# Nanobody substitutions against a Streptomyces MDMPI C-terminal domain-containing protein

The target is an MDMPI C-terminal domain-containing protein from an unclassified Streptomyces.

Target sequence, possibly a single domain of the protein: MALPAPWPHEPARIGLHAAEGESWVLDLTASGSRVLDGRPETATGLHGPASDLLLTLHGRLSADSLRIQGDRAVLENLLSWPHLD

Starting nanobody, numbered sequentially along the chain: QVQLVESGGGVVQPGRSLRLSCAASGSLSSFNSIGWYRQAPGKQRELVASILIYLDLKNYADSVKGRFTISRDNSKNTMYLQMNSLKPEDTAVYYCYATRSRRGSLSDVTYIDYWGQGTQVTVSS

In silico complex, binder last:
Amino acid sequence: MALPAPWPHEPARIGLHAAEGESWVLDLTASGSRVLDGRPETATGLHGPASDLLLTLHGRLSADSLRIQGDRAVLENLLSWPHLD
Amino acid sequence: QVQLVESGGGVVQPGRSLRLSCAASGSLSSFNSIGWYRQAPGKQRELVASILIYLDLKNYADSVKGRFTISRDNSKNTMYLQMNSLKPEDTAVYYCYATRSRRGSLSDVTYIDYWGQGTQVTVSS
């Protein structure tokens, strides 16, 4: 069974909050990473237009236009994850 | 260096289905994202569906939600677009794409897009 690469940092939850109203939570752990549909409170998050959030996650846009909530280092870990190896 | 080749386009009646395939010359896991765009005559190219590879997070244009499904088979380095309940307004050239990026910081990102040659989908009676 092919699984996503394990999250190589301390477990984290990162909120993604679209200006249009939708929210998601990324639940990042060494045993698996998943997207949660609910809106649990998170200490770390990104806020902005949905298109900007999408483009940022896909590596096509810098995070300059987004509002950063909480620990910037956690976000740097997330957004650089595809390039750690 | 990276090649993407679409197949599966054609002419179908409204309400029918088609499945598009996009074979990559390299591993799909080496990309940040993959997906499909389409372009109708006289219109701008628009995003149809995408996958953020590391999270397997899928996104769809509102016009196709509930009708189209994006998927992938990593063992064959191929992604798919299942198109159900096709409408005349789905008529377009469909392009697969892939993005590879490098990020040095939250502010510093560069990326390269790779595009297929396109496959025509025509929905008409």

All structures and binding outcomes described here are computed predictions, not measurements.

## The binder loops around target H58, R60 and D64

The first design changes S to D at position 33 and Y to W at position 54, and is predicted to bind more weakly than the starting nanobody. At the start, binder S33 in CDR1 hydrogen-bonds to target H58, and binder Y54 in CDR2 rests against target P82. The variant has no reliably modelled pose. The added charge or the larger ring could be responsible, and the starting nanobody remains the current lead.

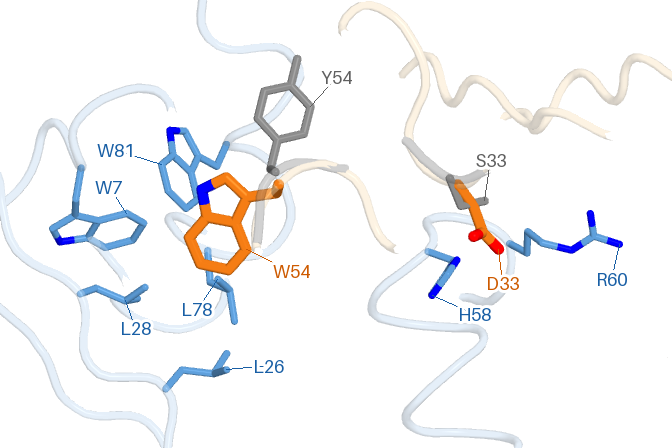
S to D at position 33 and Y to W at position 54, overlaid on the earlier pose near target L26, H58, L78 and W81, with old side chains in gray, new ones in orange and target residues in blue. These views use one predicted model apiece and draw its polar contacts as dashes; a bond that most other predictions lack is treated as absent in the text.

Substituting N to S at position 32 and S to T at position 107 also gives a poorer predicted binder. In the current lead, binder N32 only grazes target H58, P82 and H83, while binder S107 in CDR3 hydrogen-bonds to target D64. Threonine keeps the hydroxyl but adds a methyl group that may hinder its placement. The complex is too uncertain to say which substitution matters.

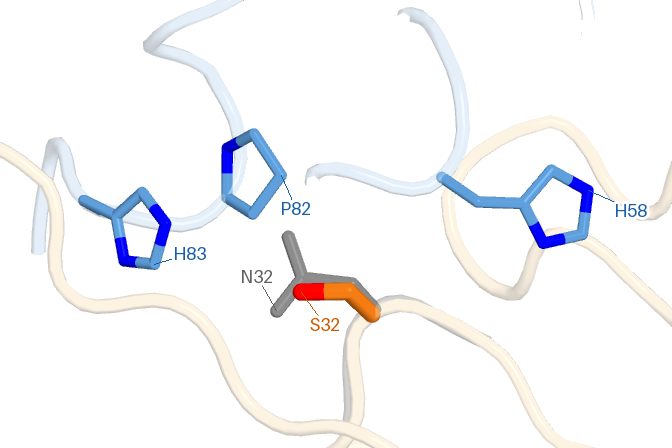
N to S at position 32, overlaid on the earlier pose beside target H58, P82 and H83.

The single substitution L to T at position 52 is predicted to weaken binding. Binder L52 in CDR2 lies against target L57 and H58, and with threonine the nanobody cannot be placed with confidence. A shorter, more polar side chain probably covers this helical patch less well.

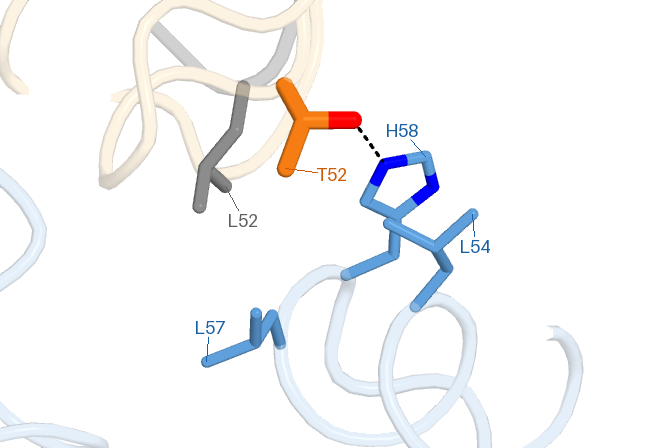
L to T at position 52, with target L54, L57 and H58.

With N to L at position 32 and V to I at position 109, the predicted effect is negative. Leucine removes the amide of binder N32 near target H58. Isoleucine adds bulk where binder V109 already fits against target G59, L61 and S62. No dependable pose emerges, so lost polarity and crowding both remain possible explanations.

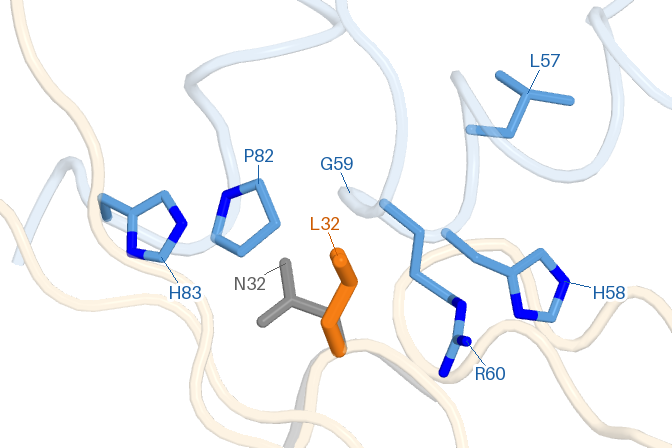
N to L at position 32, overlaid on the earlier pose near target L57, H58, P82 and H83.

A design with D to R at position 108 ranks lower than the current lead. Binder D108 in CDR3 has no consistent contact with the target, yet reversing its charge leaves the binding mode unresolved. The contacts do not explain this result.

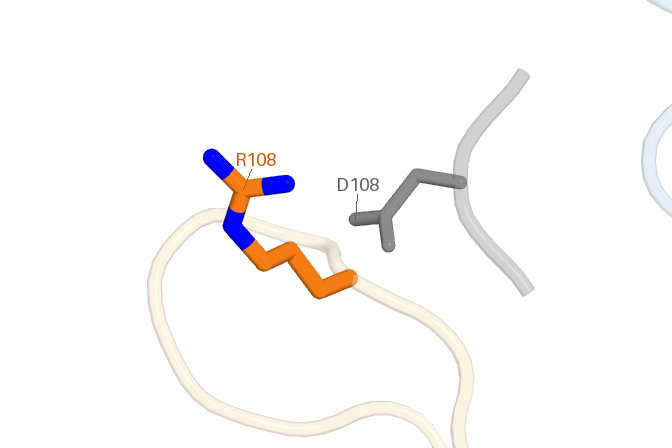
D to R at position 108, overlaid on the earlier pose, with no target residue close enough to be drawn.

Changing S to N at position 33 is predicted to weaken binding. The small hydroxyl side chain of binder S33 both touches and hydrogen-bonds to target H58, whereas the asparagine variant has no well-defined placement. Asparagine can form hydrogen bonds too, so its greater size or different geometry is the likely problem. The same reasoning would fit the earlier aspartate.

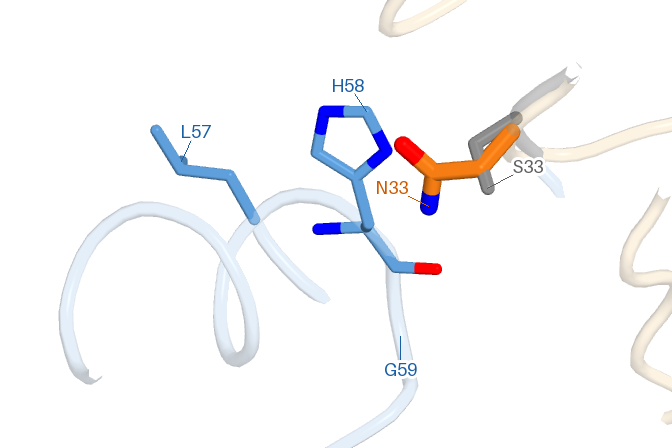
S to N at position 33, overlaid on the earlier pose next to target L57, H58 and G59.

The design combining Y to W at position 97 with S to G at position 107 is a poorer predicted binder. Binder Y97, at the base of CDR3, makes only marginal contact with target R60. Glycine at 107 removes the hydroxyl available to target D64 and may loosen the loop. The pose is again uncertain, and neither substitution is tested alone.

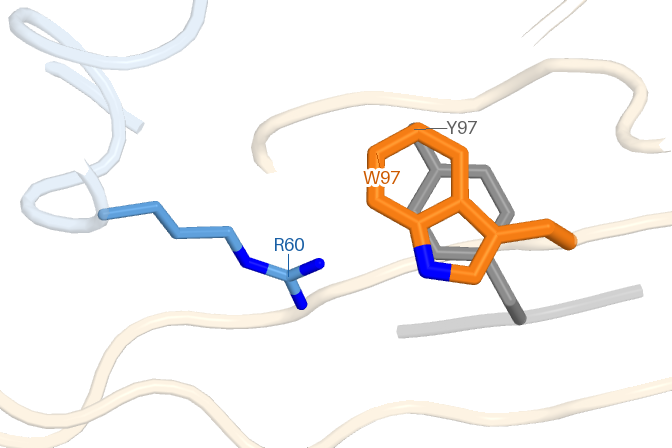
Y to W at position 97, with target R60.

## The target's N-terminus, L26 and L79

Substituting S to M at position 30 and Y to I at position 54 is predicted to strengthen binding greatly, and this design becomes the current lead. The nanobody shifts on the target. Where binder Y54 lay against target P82, I54 sits among target L3, L26, L57, L78 and W81, and forms a backbone hydrogen bond to target S33. Binder S30 had no consistent contact, and M30 only brushes target P82 and H83.

In the new pose, binder N32 hydrogen-bonds to the backbone of target L57 and leans on H58, while binder I53 meets target L3. A compact, branched hydrocarbon plausibly enters the hydrophobic pocket more readily than an aromatic ring. The contacts point toward I54, but the gain belongs to the pair, and both substitutions are carried forward.

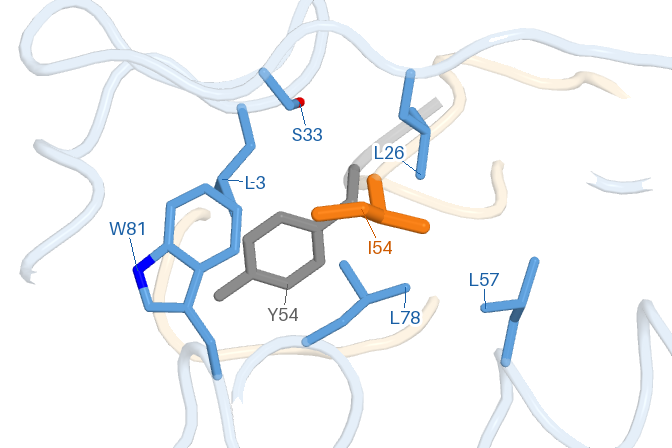
Y to I at position 54, with the old binder overlaid on the new pose among target L3, L26, S33, L57, L78 and W81.

A design with S to K at position 29 and R to M at position 100 ranks far lower than the new lead. Binder S29 in CDR1 lies against target L3, and binder R100 in CDR3 has only glancing contact with target L84. The variant yields no trustworthy complex. A long, charged lysine may suit the nonpolar N-terminal segment poorly, although the loss of the arginine could also contribute.

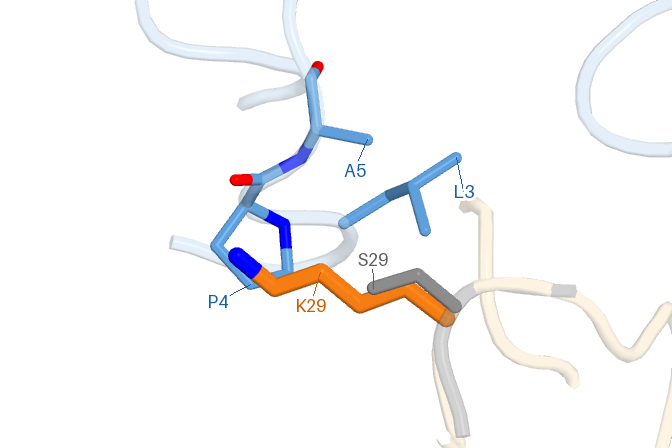
S to K at position 29, overlaid on the earlier pose beside target L3, P4 and A5.

For I to K at position 54, the predicted effect is strongly negative. Isoleucine here is surrounded by the target's leucines and W81, and with lysine the pose is no longer well defined. Burying a charged amine among these groups would cost it its water without supplying an acidic partner. This single substitution supports the inference that the pocket needs a nonpolar occupant.

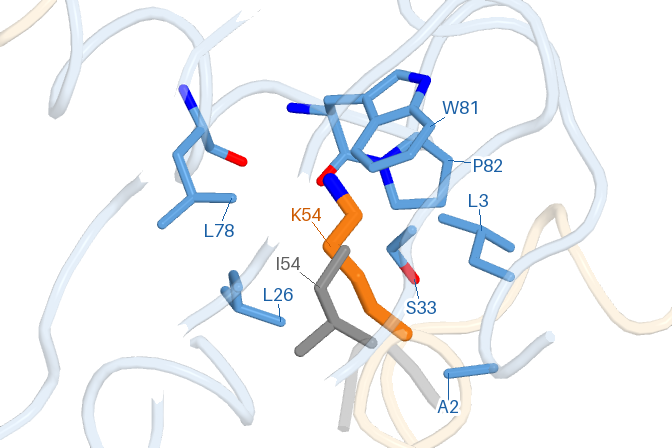
I to K at position 54, overlaid on the earlier pose among target L3, L26, L78 and W81.

Pairing I to K at position 54 with R to W at position 103 gives a much poorer predicted binder. In the current lead, binder R103 in CDR3 hydrogen-bonds to the backbone of target T56 and L61 and lies along target L79. The variant cannot be positioned reliably. Because K54 alone produces a large predicted loss, this design says little about tryptophan at 103.

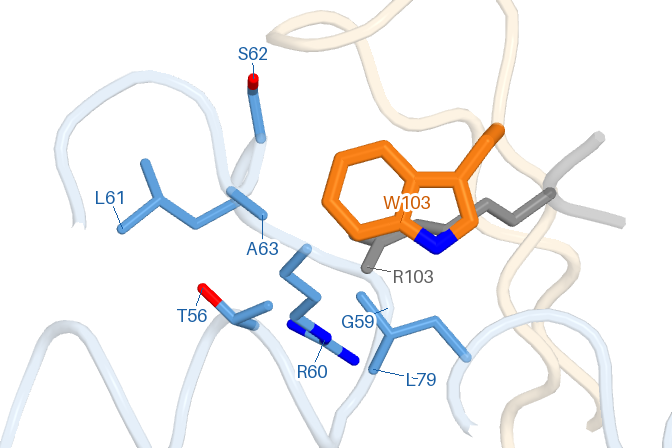
R to W at position 103, overlaid on the earlier pose near target T56, L61, S62 and L79.

## The target segment from T56 to S62

The substitution T to H at position 99 is predicted to strengthen binding, and it is kept in the current lead. Binder T99 in CDR3 hydrogen-bonds to target R60. H99 retains that bond, lies against R60 and adds hydrogen bonds to the backbone of target H58 and G59. Its ring reaches farther than threonine and can both donate and accept, which probably suits the exposed backbone where the target helix ends. The gain comes even though binder V109 loses contact with target L61 and S62, and binder Y111 with target R60.

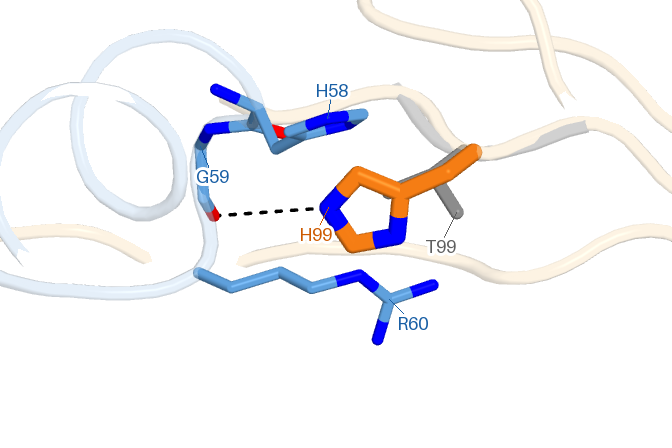
T to H at position 99, with target H58, G59 and R60.

With R to W at position 103 and D to R at position 108, the design is predicted to bind more tightly and becomes the current lead, carrying both substitutions. Binder W103 gives up the arginine's hydrogen bonds to the backbone of target T56 and L61. It instead lies against target T56, S62 and L79 and hydrogen-bonds to the L79 backbone. An indole offers a broad nonpolar face and an NH donor, a plausible match for this mixed surface.

Binder R108 just reaches target S62, where D108 had no lasting contact. Elsewhere, binder V109 and Y111 recover their lost contacts, while binder L55 leaves target L57 and binder L106 leaves target L79. Since R108 alone ranks lower in the starting nanobody, the tryptophan is the likelier contributor, but this design does not separate them.

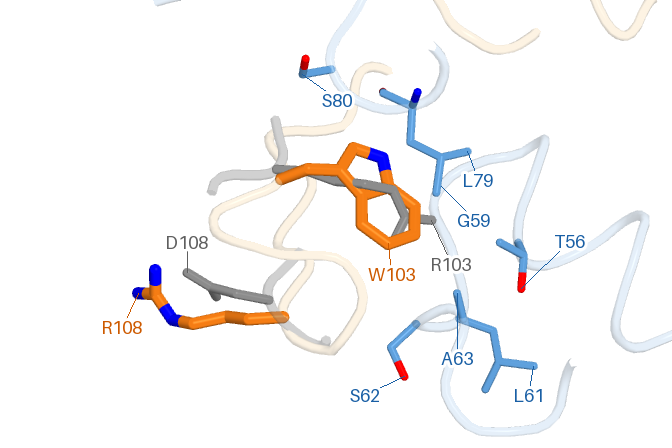
R to W at position 103 and D to R at position 108, with target T56, S62, A63 and L79.

Changing L to K at position 52 is predicted to weaken binding severely. Binder L52 still covers target L57 and H58 in the current lead, and the lysine variant has no credible pose. With both a short polar residue and a long charged one ranking lower, the patch appears to favor a nonpolar side chain such as leucine.

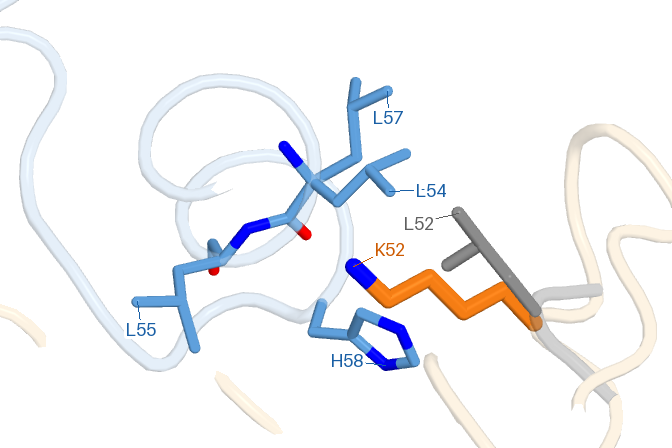
L to K at position 52, overlaid on the earlier pose near target L54, L57 and H58.

The reversion W to R at position 103 ranks far lower than the current lead. The restored arginine makes no consistent target contact, so the tryptophan's interactions with target T56, S62 and L79 go unreplaced. Binder V109 also loses target S62 and binder Y111 loses target R60, while binder I54 and L55 gain contact with target L57.

This design isolates W103 as important when R108 is present. Arginine at 103 does reach the target in the leads that carry D108, so its behavior appears to depend on the rest of the loop.

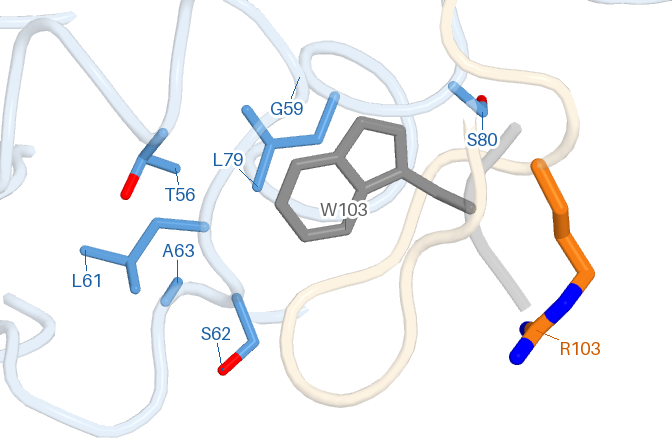
W to R at position 103, with target T56, L61, S62 and L79.

For H to T at position 99 together with S to T at position 101, the predicted effect is large and negative. Binder T99 merely skims target R60, without the histidine's hydrogen bonds to H58, G59 and R60. Binder S101 rests on target G59, whereas T101 makes only faint contact with target H58, G59 and L79.

The changes extend to the other loops, as binder S33 loses its hydrogen bond to target H58, binder S29 leaves target L3 and binder I54 leaves target L26. New contacts from binder L55, W103 and L106, to target L57, A63 and D64 respectively, apparently do not compensate. The result agrees with the earlier advantage of histidine, though the added methyl group at 101 may share responsibility.

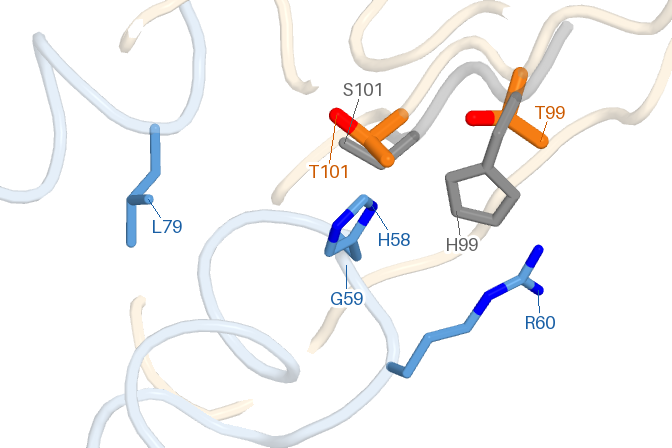
H to T at position 99 and S to T at position 101, with target H58, G59, R60 and L79.

## The complete interface

The best design overall carries S to M at position 30, Y to I at position 54, T to H at position 99, R to W at position 103 and D to R at position 108. It is predicted to bind far more tightly than the starting nanobody, and its interface is modelled with confidence.

Final sequence: QVQLVESGGGVVQPGRSLRLSCAASGSLSMFNSIGWYRQAPGKQRELVASILIILDLKNYADSVKGRFTISRDNSKNTMYLQMNSLKPEDTAVYYCYAHRSRWGSLSRVTYIDYWGQGTQVTVSS

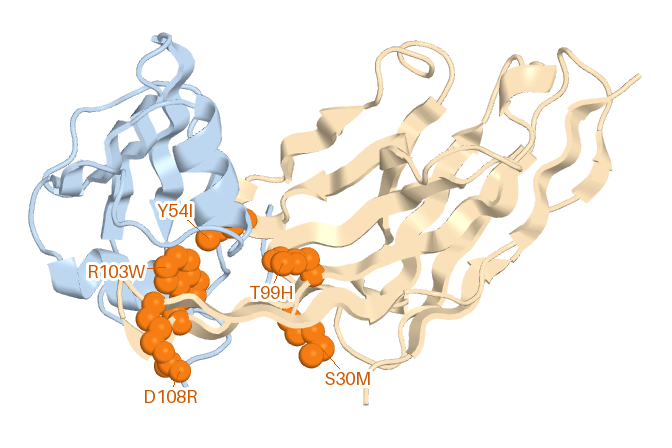
The whole final complex, with the target in pale blue, the binder in pale orange and the side chains that differ from the start as orange spheres.

## What the target wants from a binder

The predictions favor nonpolar, aliphatic side chains in CDR2. Binder I54 occupies the pocket formed by target L26, L78 and W81, and binder L52 covers target L57 and H58. Binder I53 and L55 extend this surface to target L3, L16, W24 and V35, although neither is varied here.

Around target H58, G59 and R60, the predictions favor precisely placed hydrogen-bonding groups: a small serine at binder position 33 and a histidine at 99. Binder N32 and S101 flank them, and binder D113 forms a salt bridge with target R60. Farther along CDR3, tryptophan is favored at 103 for the surface between target T56, S62 and L79. Binder L106, S107 and V109 complete the contact from target G59 to D64 and the adjoining helix. M30 and R108 are retained, but neither has a benefit shown in isolation.

The predictions argue against lysine at binder position 52 or 54, threonine at 52, asparagine at 33, and a return to arginine at 103 alongside R108. Substitutions at 29, 32, 97, 100, 101, 107 and 109 rank lower only as members of pairs, so those positions call for caution rather than a firm rule.